# Mutations in a minibinder against Pseudomonas prophage PssSM-01

The target is a protein from the Pseudomonas prophage PssSM-01.

Target sequence: MEIDIAITAKLPREQAEALLQTLRADYSAQFNEHWYDDRFRMIPEGLRHGSLLAAFPVMAAQKRLIGALKHSLGEGK

Starting binder sequence: SAEELIKKIEALAEILDKIVYALGDKRLLKELKDIIIEFFDIADDIEAAGNSEKYYKDLVPVYEKLLNVAKQAAQ

Modelled complex:
């Protein structure tokens, strides 16, 4: 049974921007750390990204939060 | 078209993924990973917007960076 947890918070713009920057840095660090792990590196890139997110739920969550912050801040052109 | 450019990016990135890893050049490998991250970020924006052509200008630099990685790998 899948249960989505809804999270609502109001942040001043400066705090949302700082959080977005931190989340992007952490996501990139985890991506760089694991992209060529033996369990992933032979998977074609189109499928490897999804496999990575499935293996690391925190990365999947960060990706969703990054998307939401980009949208709210107007950074997704 | 943006769809054609996306296919070119995907094909080149897939080839370079194997070549650059095999070379063992840590600087070039990091450069490639950063380009792949940038591409996936643009791909997310495309999916959210439902419009790939809006992001053509952002895709061109990704492809050009991949071509540059390919040139460096051939040296």
């Amino acid at each position: 049974m899948e249960i989505d947890i809804a999270i609502t918070a109001k942040l001043p713009r400066e705090q949302a921007e700082a959080l977005l920057q931190t989340l992007r840095a952490d996501y990139s660090a985890q991506f760089n750390e694991h992209w060529y792990d033996d369990r992933f590196r032979m998977i074609p890139e189109g499928l490897r990204h999804g496999s990575l997110l499935a293996a690391f739920p925190v990365m999947a969550a960060q990706k969703r939060l990054i998307g939401a912050l980009k949208h709210s801040l107007g950074e997704g052109k | 078209s943006a769809e054609e450019l996306i296919k070119k990016i995907e094909a080149l990135a897939e080839i370079l993924d194997k070549i650059v890893y095999a070379l063992g050049d840590k600087r070039l490998l990091k450069e490639l990973k950063d380009i792949i991250i940038e591409f996936f970020d643009i791909a997310d924006d495309i999916e959210a917007a439902g419009n790939s052509e809006k992001y053509y200008k952002d895709l061109v630099p990704v492809y050009e960076k991949l071509l540059n990685v390919a040139k460096q790998a051939a040296q």

The structures and binding effects described here, however plausible, are computed rather than measured.

## I36L/F40Y

The first mutant modeled is I36L/F40Y, and it appears to enhance binding greatly. Both positions lie on binder helix 2, against the target's Phe31 and Trp35. Leu36 keeps these contacts and also reaches target Glu45. Tyr40 retains the old ring's packing, including that on target His49, and adds hydrogen bonds to the side chain and backbone of Glu45.

The hydroxyl plausibly supplies a polar anchor beside an aromatic patch, although the two mutations cannot be credited separately. Both enter the baseline, the best design so far, on which the next mutant is built.

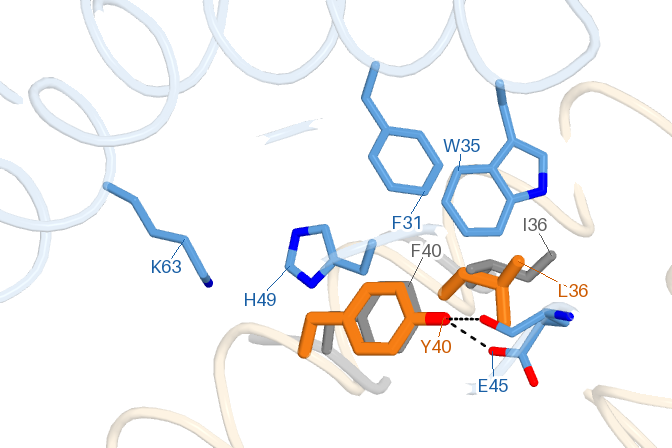
I36L/F40Y, with old side chains in gray, new ones in orange, and target Phe31, Trp35, Glu45, His49 and Lys63 in blue. The close-ups each come from a single predicted structure, whose polar contacts are dashed; the description keeps to bonds found in a majority of the models.

## L32F

The L32F mutant brings a predicted gain in affinity. On binder helix 2, Leu32 only grazes target Tyr36, and phenylalanine does the same, so the contacts do not explain the gain. L32F is carried forward.

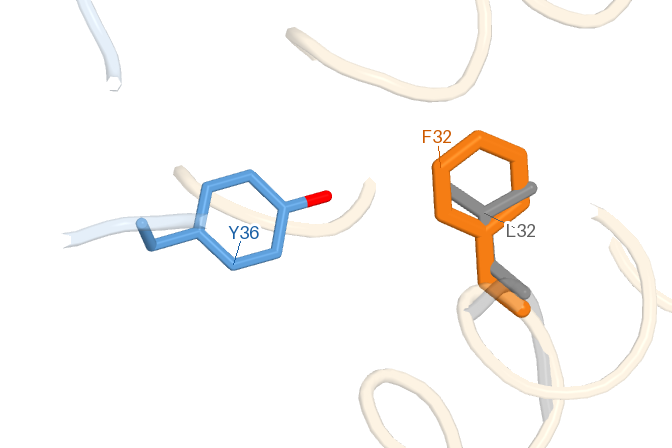
L32F beside target Tyr36.

## Y21Q/Y40L

With Y21Q/Y40L, predicted binding is much weaker than the baseline's. Gln21, on binder helix 1, still lies against target Tyr36 and Arg41. Leu40 keeps contact with target Phe31 and His49 but loses the packing on Trp35 and the hydrogen bond to Glu45. A smaller side chain without a hydroxyl probably serves this site poorly, though Y21Q may share the blame. Both tyrosines stay.

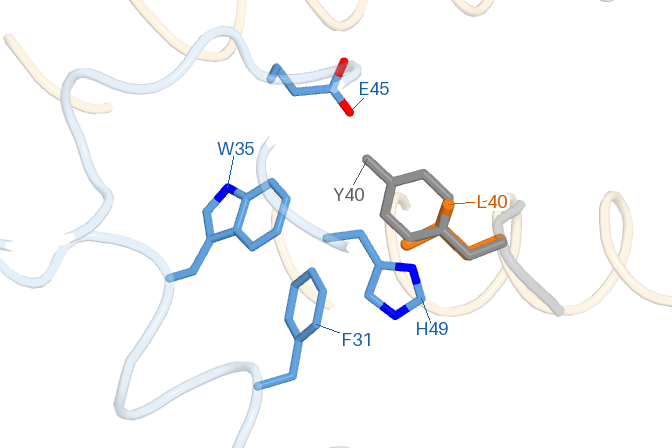
Y40L with target Phe31, Trp35, Glu45 and His49.

## A13S/D58K

A13S/D58K is expected to leave the binder holding the target about as tightly. On helix 1, Ser13 forms a hydrogen bond to target Glu45, which alanine hardly reaches. On helix 3, reversing the charge of Asp58 removes its salt bridge to target Lys77, and binder Glu14 also loses a hydrogen bond to the backbone of target Gly46. These changes may cancel, or each may matter little. Neither mutation is kept.

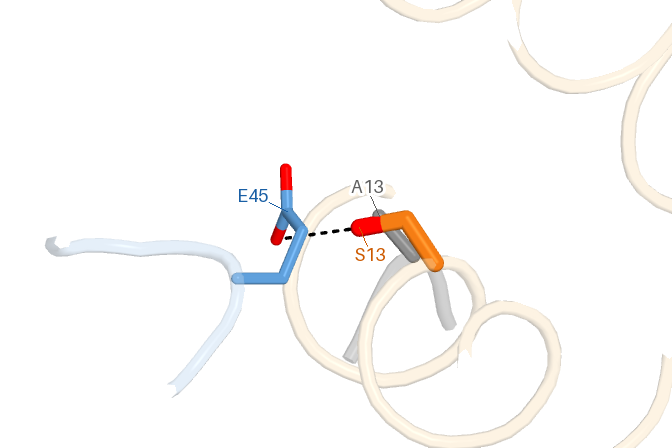
A13S next to target Glu45.

## Y21F/D41N

For the Y21F/D41N mutant, the modeled interface binds worse. Phe21 preserves the packing on target Tyr36 and Arg41. Asn41, on helix 2, gives up aspartate's salt bridges to target Arg24 and Lys70, while binder Lys57 ends up near the like charge of target Lys77. The cost could come from the missing charge, the missing hydroxyl or both. The baseline stands.

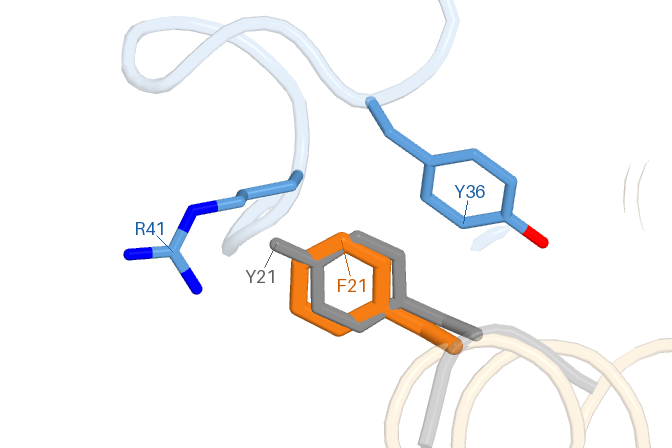
Y21F with target Tyr36 and Arg41.

## E14S/D58K

In the prediction, E14S/D58K performs like the baseline. Glu14, on binder helix 1, rests against target Pro44 and Glu45 and hydrogen-bonds to the backbone of Glu45 and Gly46, but it also brings two negative charges together. Serine gives up nearly all of this contact along with the repulsion, which may be an even trade. Lys58 makes no lasting target contact, and binder Leu36 loses touch with Glu45. The pair is not adopted.

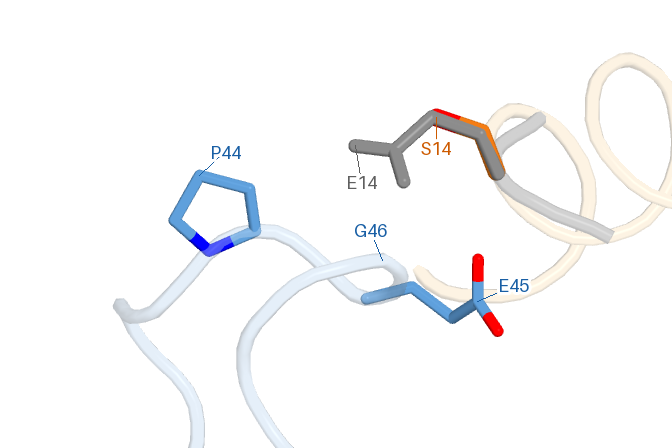
E14S near target Pro44, Glu45 and Gly46.

## Y21M

Here Y21M is modeled alone, and it appears to impair binding. Methionine meets the same target residues as tyrosine, Tyr36 and Arg41, so no lost partner accounts for the result. A flat, rigid phenol may fit against an aromatic ring and a guanidinium group better than a flexible chain does. The earlier glutamine and phenylalanine mutants are consistent with a preference for tyrosine, which stays.

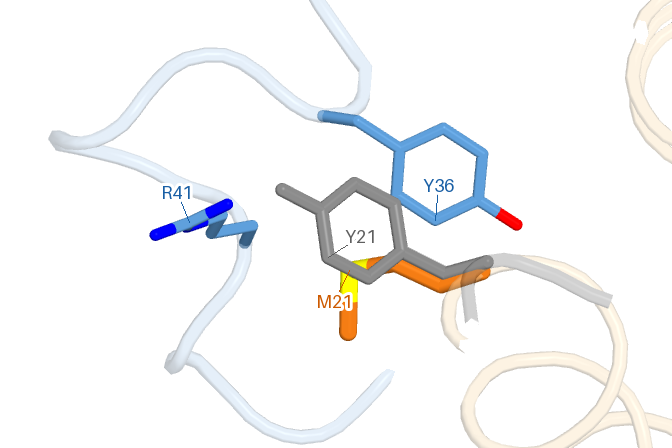
Y21M alongside target Tyr36 and Arg41.

## L29Q

L29Q yields a gain in predicted affinity. Binder residue 29, on helix 2, lies against target Tyr36 whether it is leucine or glutamine. An amide might suit a partly solvated position better than a hydrocarbon, but the contacts themselves offer no explanation. Gln29 joins the baseline.

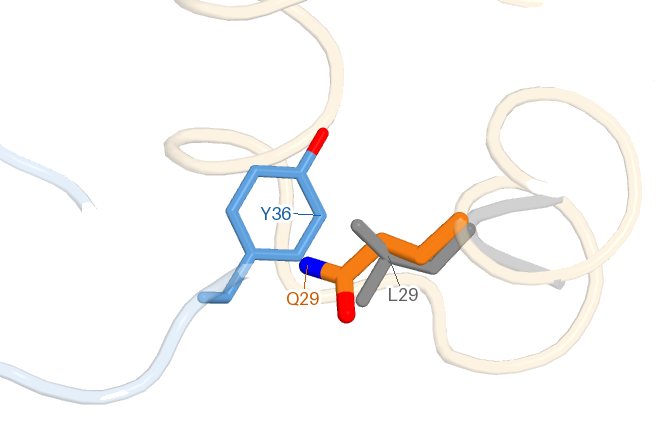
L29Q next to target Tyr36.

## E14S/K54L

With E14S/K54L, computed binding improves on the baseline. In the current baseline Glu14 only brushes target Glu45, and serine does likewise. On helix 3, Lys54 lies against target Lys77, whereas Leu54 scarcely reaches it. Binder Asp58 regains a salt bridge to Lys77 that this baseline lacks, and Leu36 loses its contact with Glu45.

Removing a positive charge beside Lys77 may favor its pairing with aspartate. However, E14S is never tested alone, so the gain belongs to the pair. Both mutations are carried forward.

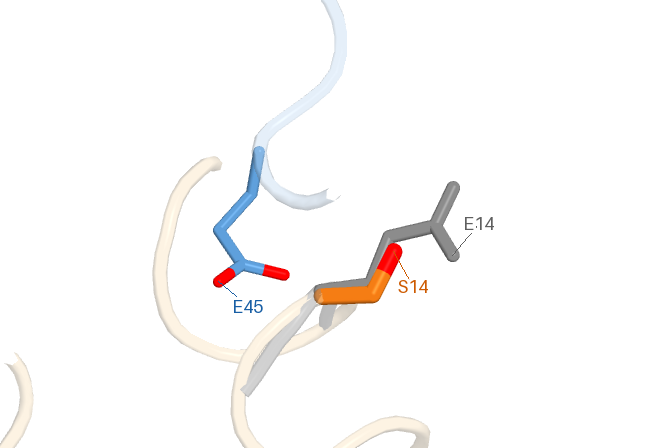
E14S beside target Glu45.

## L36Y/D44W

L36Y/D44W is expected to leave the binder gripping the target far less tightly. Tyr36 keeps the packing on target Phe31 and Trp35 and forms a hydrogen bond to Glu45, but binder Tyr40 loses those very interactions. The two tyrosines seem to compete for one site. Farther along helix 2, Trp44 exchanges a salt bridge with target Lys63 for packing on Lys63 and Gly67, which may add to the loss. Neither mutation is retained.

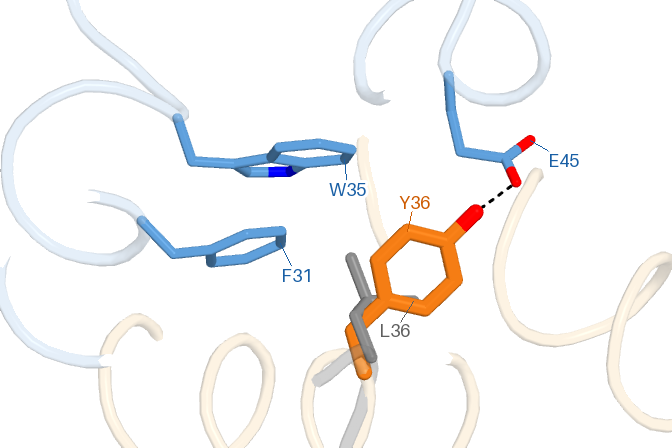
L36Y with target Phe31, Trp35 and Glu45.

## D41Y

For the D41Y mutant, the interface is predicted to bind worse. The salt bridges to target Arg24 and Lys70 give way to packing on Arg24, Tyr27 and Ile66, and binder Tyr40 loses contact with target Trp35. The new packing apparently fails to repay the lost charge pairing and the disturbance next door. Asp41 stays.

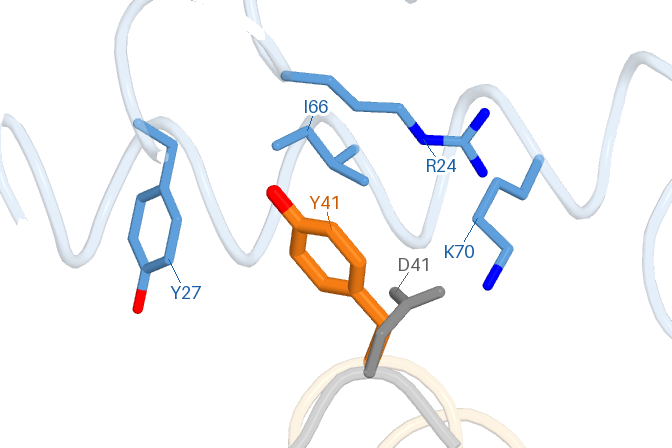
D41Y among target Arg24, Tyr27, Ile66 and Lys70.

## K30N/L36F

In the prediction, K30N/L36F falls far below the baseline. Lys30, on binder helix 2, makes only glancing contact with target Asn32, and asparagine has no stable partner. Phe36 touches target Phe31, Trp35 and Glu45, while binder Tyr40 loses its packing on Trp35 and its hydrogen bond to Glu45.

Both mutants with a ring at position 36 thus disrupt Tyr40. This suggests crowding, although each carries a second mutation. The baseline is unchanged.

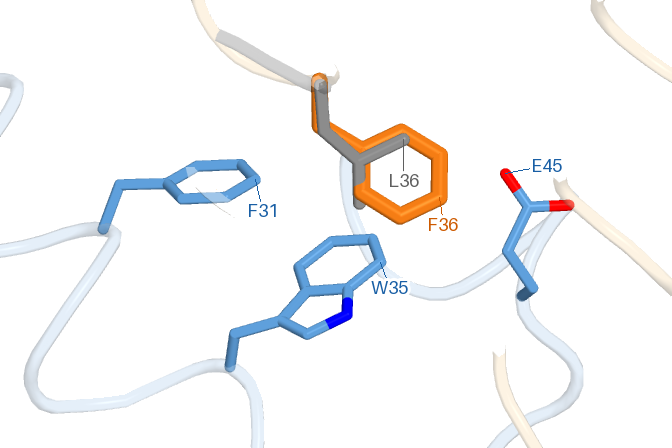
L36F against target Phe31, Trp35 and Glu45.

## D41W

The mutation modeled next is D41W, and it appears to leave binding about the same. Tryptophan also forfeits aspartate's salt bridges, but it settles against target Tyr27, Lys63 and Ile66, and binder Leu36 regains contact with target Glu45. Unlike D41Y, it costs Tyr40 nothing. Packing may therefore substitute for charge here, provided the neighboring contacts survive. With no predicted advantage, D41W is not kept.

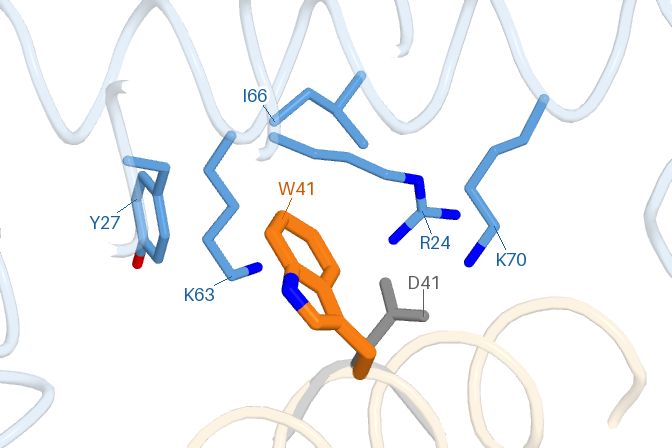
D41W with target Arg24, Tyr27, Lys63, Ile66 and Lys70.

## D17H

D17H produces a large loss of predicted affinity. Asp17, on binder helix 1, hydrogen-bonds to target Trp35 and Tyr36 and forms a salt bridge with Arg48. Histidine still bonds to Trp35 and, through its backbone, to Tyr36. However, the side-chain bond to Tyr36 disappears, and the salt bridge becomes a hydrogen bond. A compact carboxylate probably satisfies this cluster of donors in a way that a larger, mostly neutral ring cannot. Asp17 is retained.

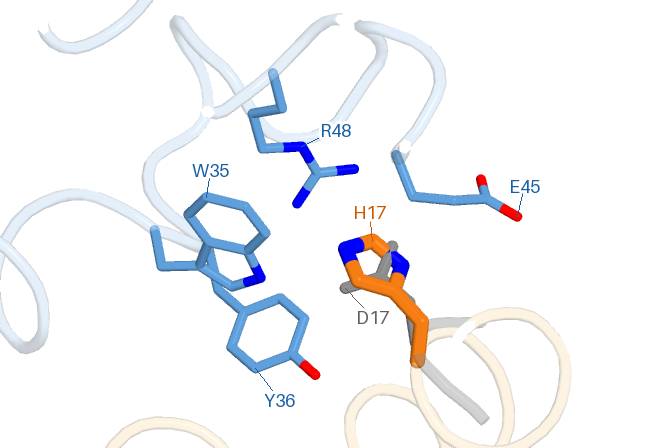
D17H among target Trp35, Tyr36, Glu45 and Arg48.

## Y55E

With Y55E, computed binding is weaker than the baseline's. Tyr55, on binder helix 3, lies against target Lys77 and hydrogen-bonds to its backbone. Glutamate keeps the packing but replaces that bond with a salt bridge. An ion pair with a flexible terminal lysine may be worth less than the ring and its backbone bond, especially as binder Asp58 already offers a countercharge. Tyr55 stays.

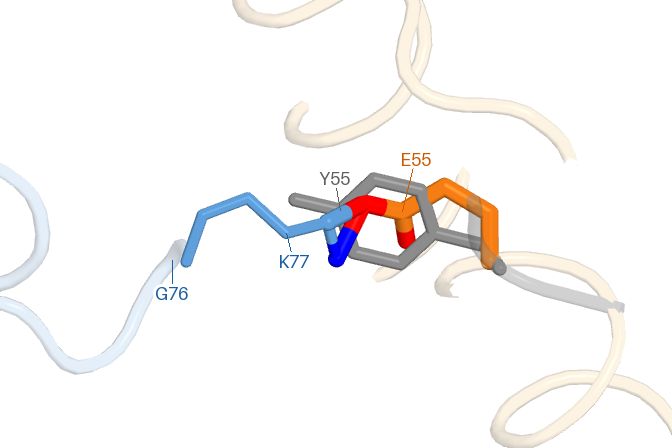
Y55E beside target Gly76 and Lys77.

## N51D

N51D is expected to leave binding about as tight as before. Position 51 sits in a binder loop, where neither asparagine nor aspartate makes a persistent contact with the target, so the added charge presumably has little to act on. The mutation is not adopted.

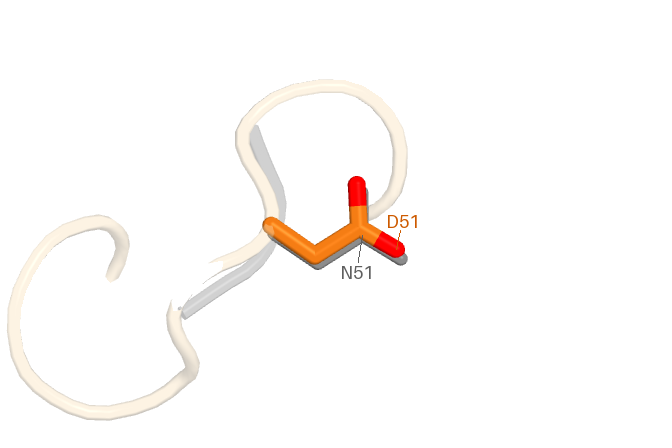
N51D, with no target residue close enough to be drawn.

## The final design

The best design overall is I36L/F40Y/L32F/L29Q/E14S/K54L. It is predicted to bind far better than the starting binder, and its interface is modeled with confidence.

Final binder sequence: SAEELIKKIEALASILDKIVYALGDKRLQKEFKDILIEFYDIADDIEAAGNSELYYKDLVPVYEKLLNVAKQAAQ

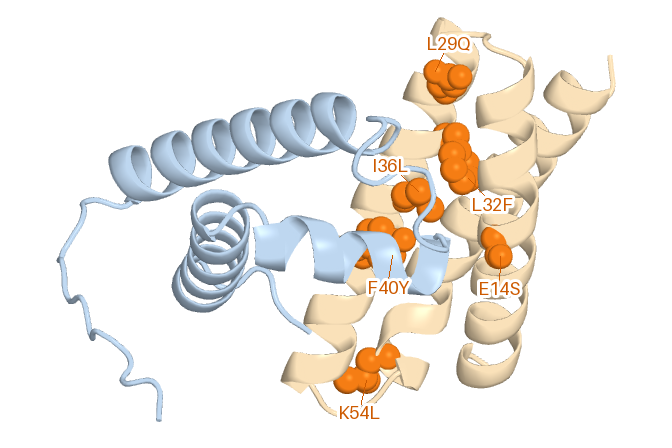
The final complex, with the target in pale blue, the binder in pale orange and side chains that differ from the start as orange spheres.

## What this target wants from a binder

The predictions favor an interface built around binder positions 17, 36 and 40. Position 17 calls for a small acidic side chain to engage target Trp35, Tyr36 and Arg48. Leucine at 36 and tyrosine at 40 together cover target Phe31 and Trp35, with the tyrosine hydroxyl bonding to Glu45. Tyrosine is also preferred at 21, where the final model shows packing on target Tyr36 and a hydrogen bond to Arg41, and at 55, against target Lys77.

Binder Asp41, Asp44 and Asp45 complement the basic patch formed by target Arg24, Lys63 and Lys70, although tryptophan does about as well at 41. The models also favor Phe32 and Gln29, for reasons the contacts leave open, and Ser14 combined with Leu54.

On these predictions, the choices to avoid are histidine at 17, methionine at 21, tyrosine at 41 and glutamate at 55. The double mutants also argue against an aromatic ring at 36 or leucine at 40. A new contact should be weighed against what it displaces, since every mutant that strips contacts from binder Tyr40 is predicted to bind less well.